# Mutating a nanobody against a helical surface of Corynebacterium Fic

A surface that mixes hydrocarbon with charge poses an awkward problem: a binder must cover the nonpolar patches while compensating any charged groups it strips of water. The largely helical site studied here, on the cell filamentation protein Fic from Corynebacterium, set leucines and valines among glutamates and arginines. All structures and mutational effects were computed by structure prediction, and none was measured.

Target sequence: MTPEQLLLVAREFCAQHKVTVTNFGALVAAASLSTAKMEGIAIHGNRVQAARAMRDLLVAYPALNAHNDAFATVCARVYMEIEDRLSLR

Starting nanobody: QVQLVQSGGGLVQAGGSLRLSCAASVRISSLLSLGWYRQAPGKQRELVADIILLSGANYADSGKGRFTISRDNAKNTVYLQMNRLKPEDTAVYYCHAVTISDEVRSAWGQGTQVTVSS

Residues were numbered sequentially along each chain, without an antibody numbering scheme. Every mutation was made in the nanobody, on the best design so far, and most fell in its binding loops, CDR1 to CDR3.

## Asn58→Asp

Asn58→Asp made for a worse predicted binder. This CDR2 asparagine had no stable contact with the target, yet its acidic counterpart left the complex without a reliable model. The contacts offered no explanation.

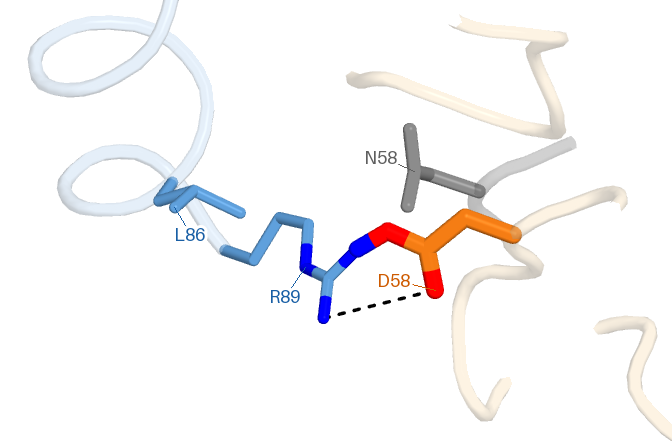
Asn58→Asp near target Leu86 and Arg89, with the old side chain gray, the new one orange and target residues blue. Only one of the repeated predictions is pictured each time, with dashes for its possible hydrogen bonds; the text follows the consensus of the predictions, so the two can differ.

## Ile52→Ser

The Ile52→Ser variant was predicted to bind less favorably than the starting design. The CDR2 isoleucine had rested against target Arg85, and with serine the binding mode became uncertain. A small hydroxyl side chain probably could not replace that nonpolar cover.

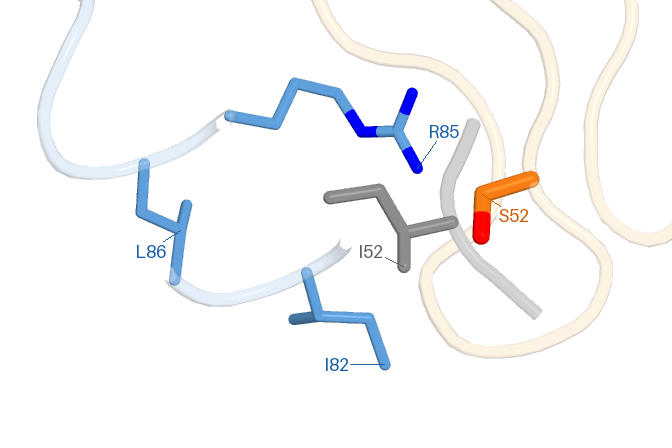
Ile52→Ser beside target Ile82, Arg85 and Leu86.

## Arg105→Leu

Arg105→Leu brought no appreciable predicted change and was not kept. Both side chains lay against target Arg77, suggesting that this CDR3 position did not depend on its charge.

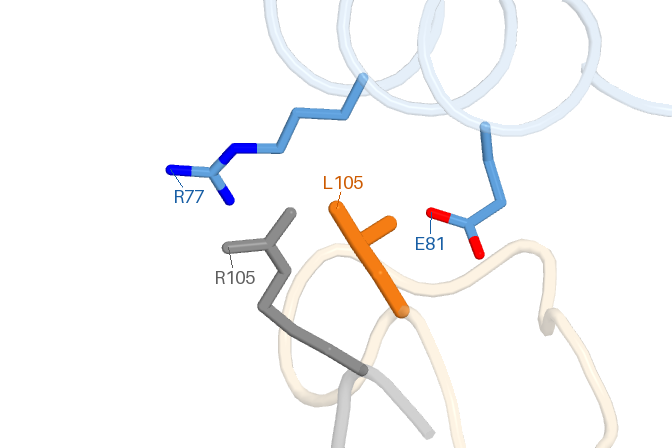
Arg105→Leu with target Arg77 and Glu81.

## Leu32→Phe/Thr99→Val

Leu32→Phe/Thr99→Val gave a weaker predicted binder. Leu32 in CDR1 had packed against target Val78, Glu81 and Ile82, while Thr99 in CDR3 only grazed target Arg77. The variant could not be placed confidently, and the effects of the added ring and the lost hydroxyl could not be separated.

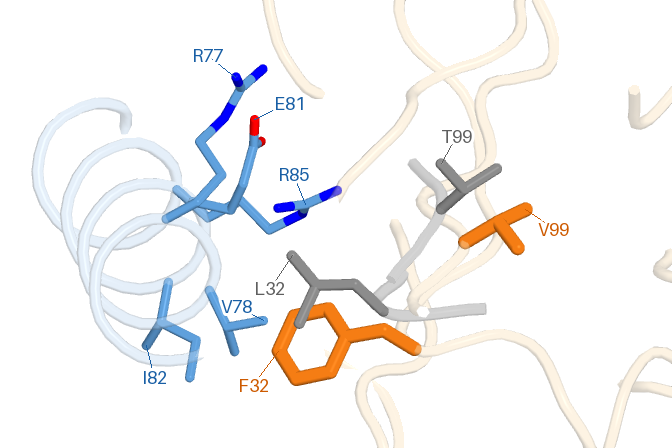
Leu32→Phe/Thr99→Val with target Arg77, Val78, Glu81, Ile82 and Arg85.

## Tyr59→Leu/Glu103→Gly

The Tyr59→Leu/Glu103→Gly variant was modelled to bind less favorably. Neither Tyr59 in CDR2 nor Glu103 in CDR3 had touched the target consistently, so lost contacts did not explain why no dependable pose emerged.

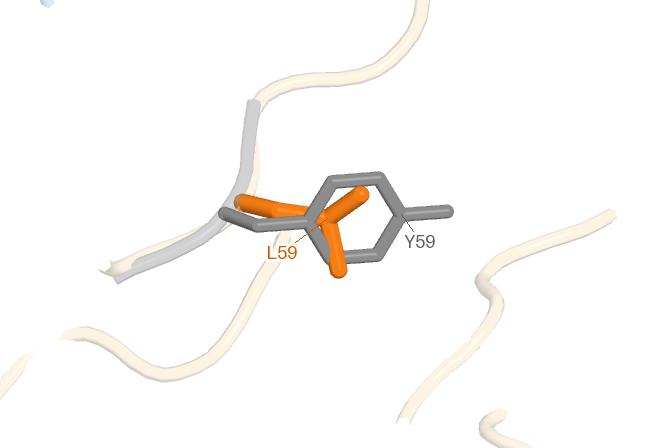
Tyr59→Leu laid onto the earlier design's pose, with no target residue close enough to draw.

## Val98→Pro

Val98→Pro was a predicted step backward. The CDR3 valine had packed against target Glu81, whereas the proline variant found no convincing orientation. Proline restricts the backbone and removes an amide hydrogen, which may have distorted the loop.

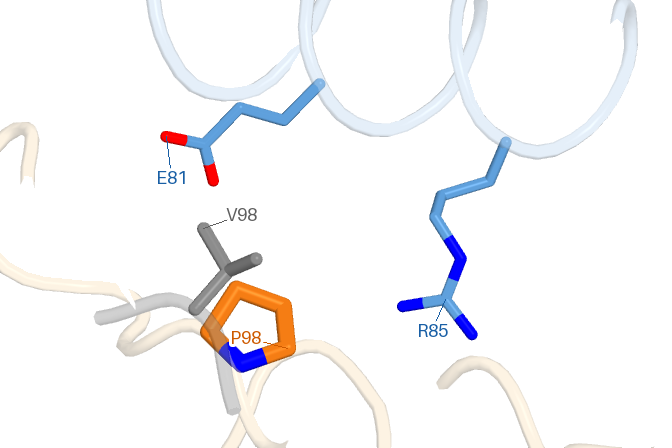
Val98→Pro near target Glu81 and Arg85.

## Leu54→Gly

Leu54→Gly made for a better predicted binder and was carried forward. The CDR2 leucine had pressed on target Glu4, Gln5 and Leu8, while glycine merely brushed the latter two. Removing bulk from this partly polar patch, or freeing the backbone, may have let the loop settle more comfortably.

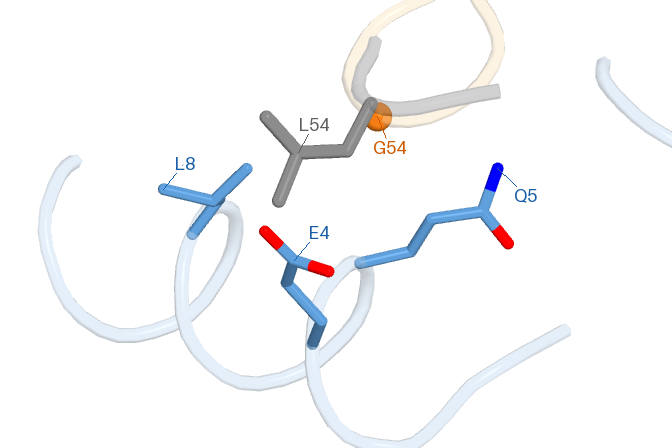
Leu54→Gly beside target Glu4, Gln5 and Leu8.

## Ser33→Gln/Ile100→Gln

The Ser33→Gln/Ile100→Gln variant was predicted to bind far less favorably than the best design so far. Ser33 in CDR1 had hydrogen-bonded to target Arg85, and Ile100 in CDR3 had covered target Val9 and Glu12. No trustworthy complex remained. A polar amide may have been poor cover for valine, although either mutation could have been responsible.

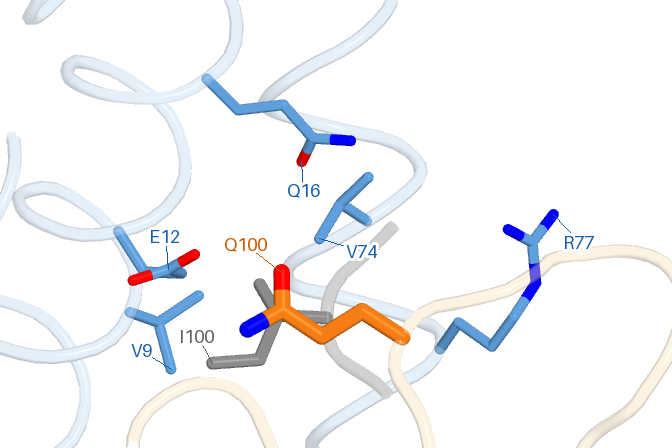
Ile100→Gln with target Val9, Glu12, Gln16, Val74 and Arg77.

## Ser29→Gly

Ser29→Gly was a predicted improvement and was retained. The CDR1 serine had no persistent target contact, and glycine only skimmed target Glu12. So little contact could hardly explain the gain, which perhaps reflected greater backbone freedom.

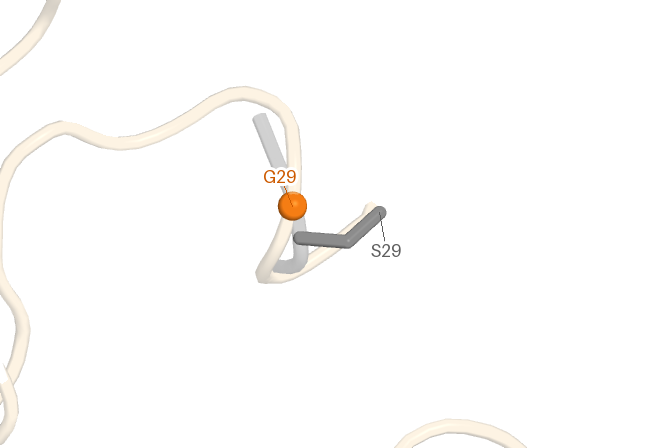
Ser29→Gly, with no target residue close enough to draw.

## Leu32→Phe/Val104→Thr

Leu32→Phe/Val104→Thr yielded a stronger predicted binder, and both mutations were kept. Phe32 preserved leucine's contacts with target Val78 and Ile82, left Glu81 and reached Gln5 and Val9. Thr104 in CDR3 lightly touched target Arg77, where valine had made no steady contact.

Elsewhere, nanobody Thr99 and Ser106 gained hydrogen bonds to target Arg77 and Glu81, respectively, while nanobody Ser33 lost its bond to target Arg85. Credit belonged to the pair, but phenylalanine was evidently tolerated in this background.

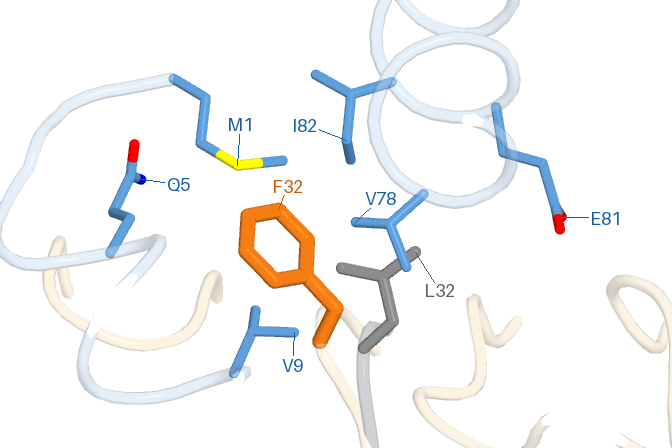
Leu32→Phe among target Met1, Gln5, Val9, Val78, Glu81 and Ile82.

## Phe32→Gly

The Phe32→Gly variant was computed to bind about as favorably as the best design so far, which kept its phenylalanine. The ring's broad packing shrank to a faint contact with target Ile82, and the new hydrogen bonds from nanobody Thr99 and Ser106 disappeared. However, nanobody Ile52 now met target Ile82, and framework Tyr37 hydrogen-bonded to target Arg85. Such rearrangements may have compensated, making the ring dispensable.

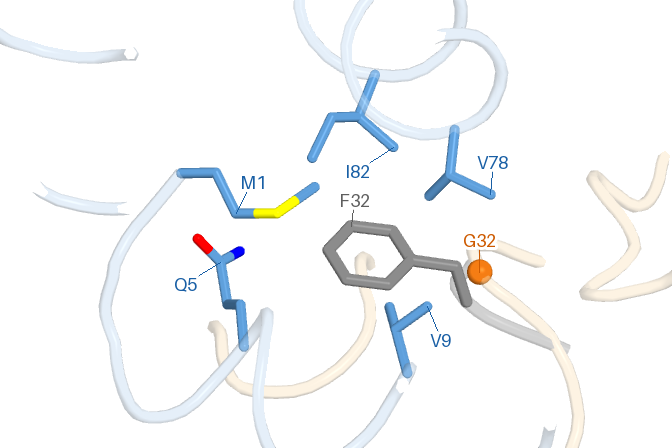
Phe32→Gly with target Met1, Gln5, Val9, Val78 and Ile82.

## Ile100→Val/Ser101→Gly

Ile100→Val/Ser101→Gly was a large predicted regression, with no credible pose. Ile100 had packed on target Val9 and Glu12, and the backbone of Ser101 had hydrogen-bonded to target Arg77. Shortening one side chain while loosening its neighbor may have unseated CDR3.

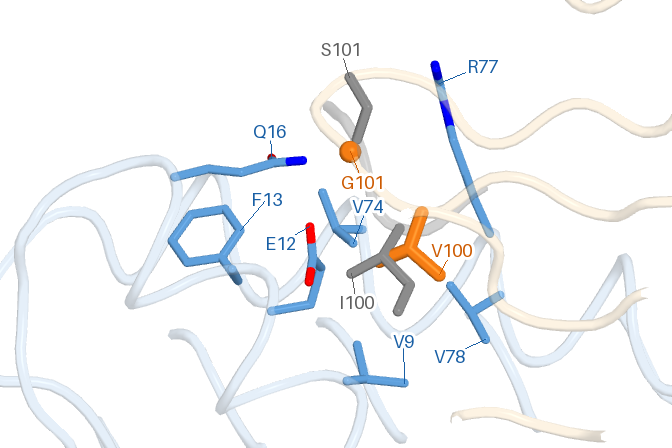
Ile100→Val/Ser101→Gly with target Val9, Glu12, Phe13, Gln16, Val74, Arg77 and Val78.

## Val98→Ile/Thr104→Ser

Val98→Ile/Thr104→Ser made for a better predicted binder and became the best design so far. Ile98 kept valine's packing on target Val78 and Glu81 and extended it to Ile82, while Ser104, like threonine, scarcely met target Arg77. Fuller nonpolar packing was a plausible cause, although neither mutation was tested alone.

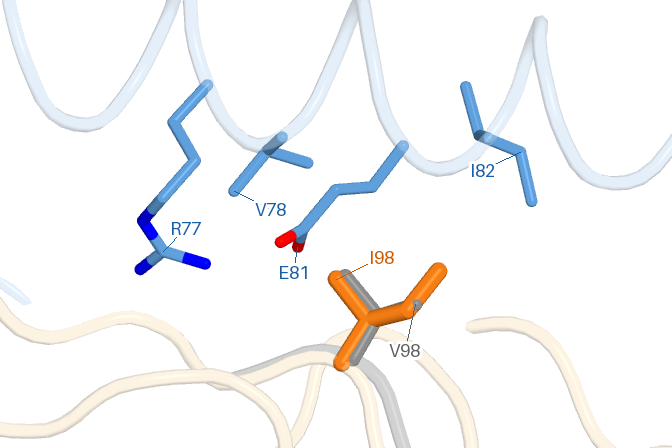
Val98→Ile against target Arg77, Val78, Glu81 and Ile82.

## Asp50→Thr

The Asp50→Thr variant was predicted to bind more favorably and was adopted. The CDR2 aspartate had formed a salt bridge with target Arg85, whereas threonine made no lasting contact. Nanobody Tyr37 and His96 now packed on that arginine, and nanobody Ser55 hydrogen-bonded to target Gln5. The salt bridge may not have repaid the cost of desolvating a carboxylate.

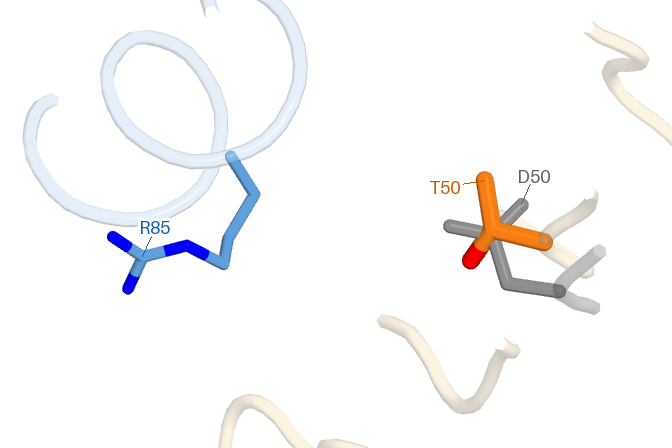
Asp50→Thr beside target Arg85.

## Thr99→Gln/Ser104→Glu

Thr99→Gln/Ser104→Glu was a severe predicted setback. Gln99 kept the backbone hydrogen bond to target Arg77 but lost the one made by threonine's hydroxyl, and Glu104 hardly touched the arginine despite its complementary charge. Nanobody Phe32 also withdrew from target Met1, Gln5 and Val9, suggesting that the longer side chains, singly or together, disturbed the wider fit.

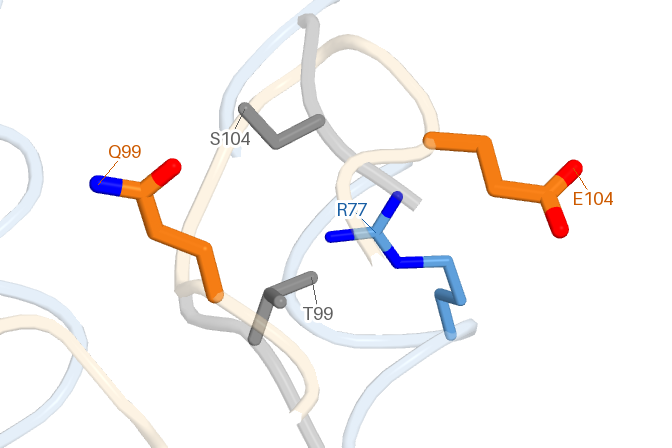
Thr99→Gln/Ser104→Glu near target Arg77.

## Ile98→Ser

Ile98→Ser produced a much weaker predicted binder. Packing against target Val78, Glu81 and Ile82 dwindled to a marginal contact with Glu81. The pose shifted, and nanobody Phe32 again left target Met1, Gln5 and Val9. The branched hydrocarbon at position 98 thus appeared to anchor the interface.

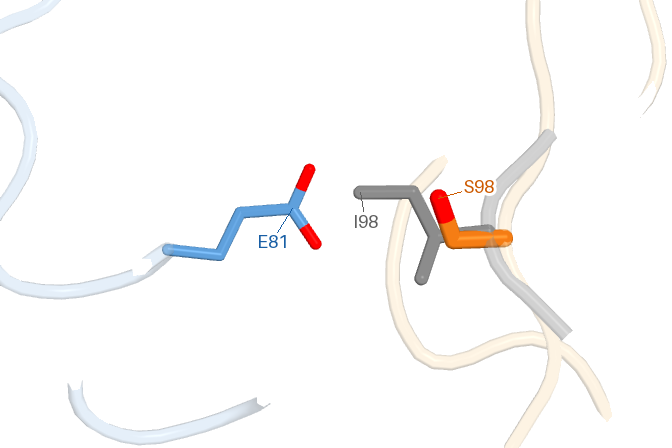
Ile98→Ser near target Glu81, with the old binder laid onto the new pose.

## Arg27→Asp/Ile100→Phe

The Arg27→Asp/Ile100→Phe variant was modelled to bind far less favorably, without a well-defined pose. Arg27 in CDR1 had formed a salt bridge with target Glu12, while Ile100 had packed on target Val9 and Glu12 and made a backbone hydrogen bond to Gln16. Charge repulsion, crowding by the ring or both could have been responsible.

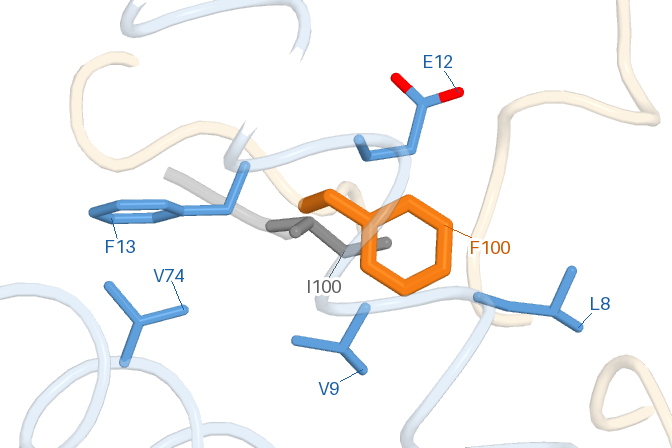
Ile100→Phe with target Leu8, Val9, Glu12, Phe13 and Val74.

## Leu53→Phe

Leu53→Phe was a predicted regression. The CDR2 leucine had packed on target Leu8 and hydrogen-bonded through its backbone to Gln5, whereas phenylalanine only grazed Leu8. Framework Tyr37 and Leu47 also lost contacts with target Leu88, suggesting that the rigid ring altered the nanobody's seating.

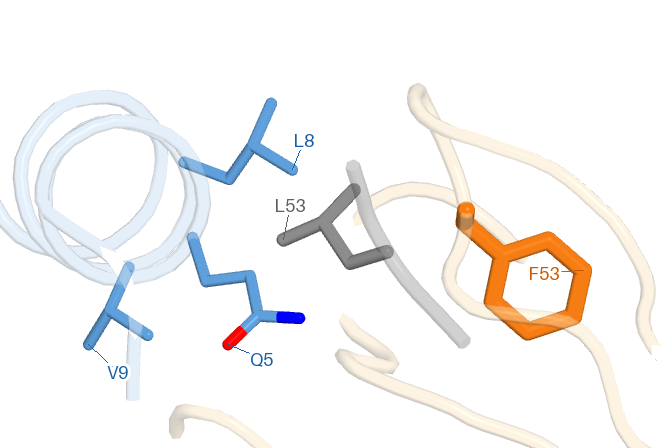
Leu53→Phe beside target Gln5, Leu8 and Val9.

## Ile100→His

Ile100→His made for a far worse predicted binder. In place of isoleucine's contacts with target Val9, Glu12 and Gln16, no reliable arrangement was found. This single mutation isolated position 100, where a flat, polar ring apparently could not substitute for branched hydrocarbon.

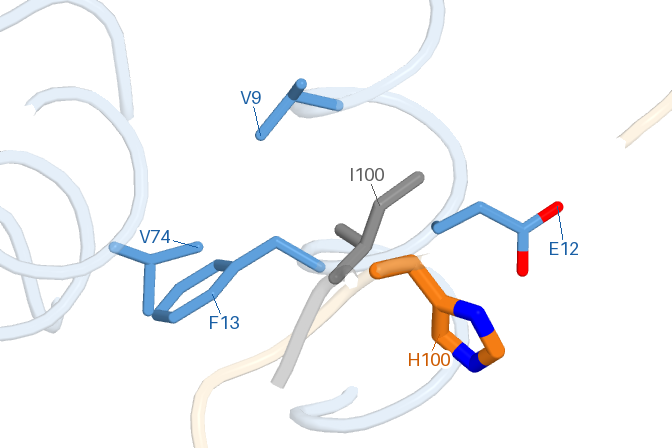
Ile100→His with target Val9, Glu12, Phe13 and Val74.

## The nanobody in complex with Fic

The best design overall carried Ser29→Gly/Leu32→Phe/Asp50→Thr/Leu54→Gly/Val98→Ile/Val104→Ser. It was predicted to bind far better than the starting nanobody, through a confidently modelled interface.

Final nanobody: QVQLVQSGGGLVQAGGSLRLSCAASVRIGSLFSLGWYRQAPGKQRELVATIILGSGANYADSGKGRFTISRDNAKNTVYLQMNRLKPEDTAVYYCHAITISDESRSAWGQGTQVTVSS

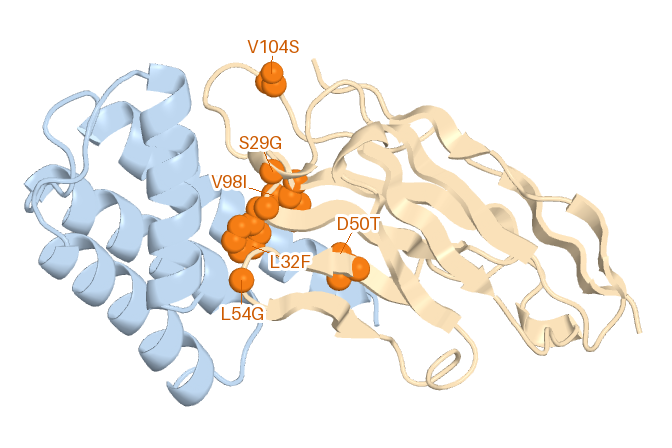
The whole final complex, with the target pale blue, the nanobody pale orange and side chains differing from the start as orange spheres.

## What the site asked of a binder

The predictions favored branched aliphatic side chains at the heart of the interface: nanobody Ile98 against target Val78, Glu81 and Ile82, Ile100 against target Val9 and Glu12, and Leu53 against target Leu8. Nanobody Ile52 and Phe32 added cover around target Ile82, although the ring was replaceable.

Polar contacts surrounded this core. Nanobody Arg27 paired with target Glu12, and the hydroxyls of nanobody Thr99 and Ser106 engaged target Arg77, though none was tested in isolation. At target Arg85, neutral Thr50 with packing from nanobody Tyr37, His96 and Trp108 was preferred to the aspartate salt bridge. Glycine was favored at nanobody positions 29 and 54.

The predictions argued against serine at nanobody positions 52 and 98, proline at 98, aspartate at 58, phenylalanine at 53, and longer polar side chains introduced together at 99 and 104. Isoleucine was best left at position 100, since every variant that replaced it, alone or with another mutation, fared far worse in the models.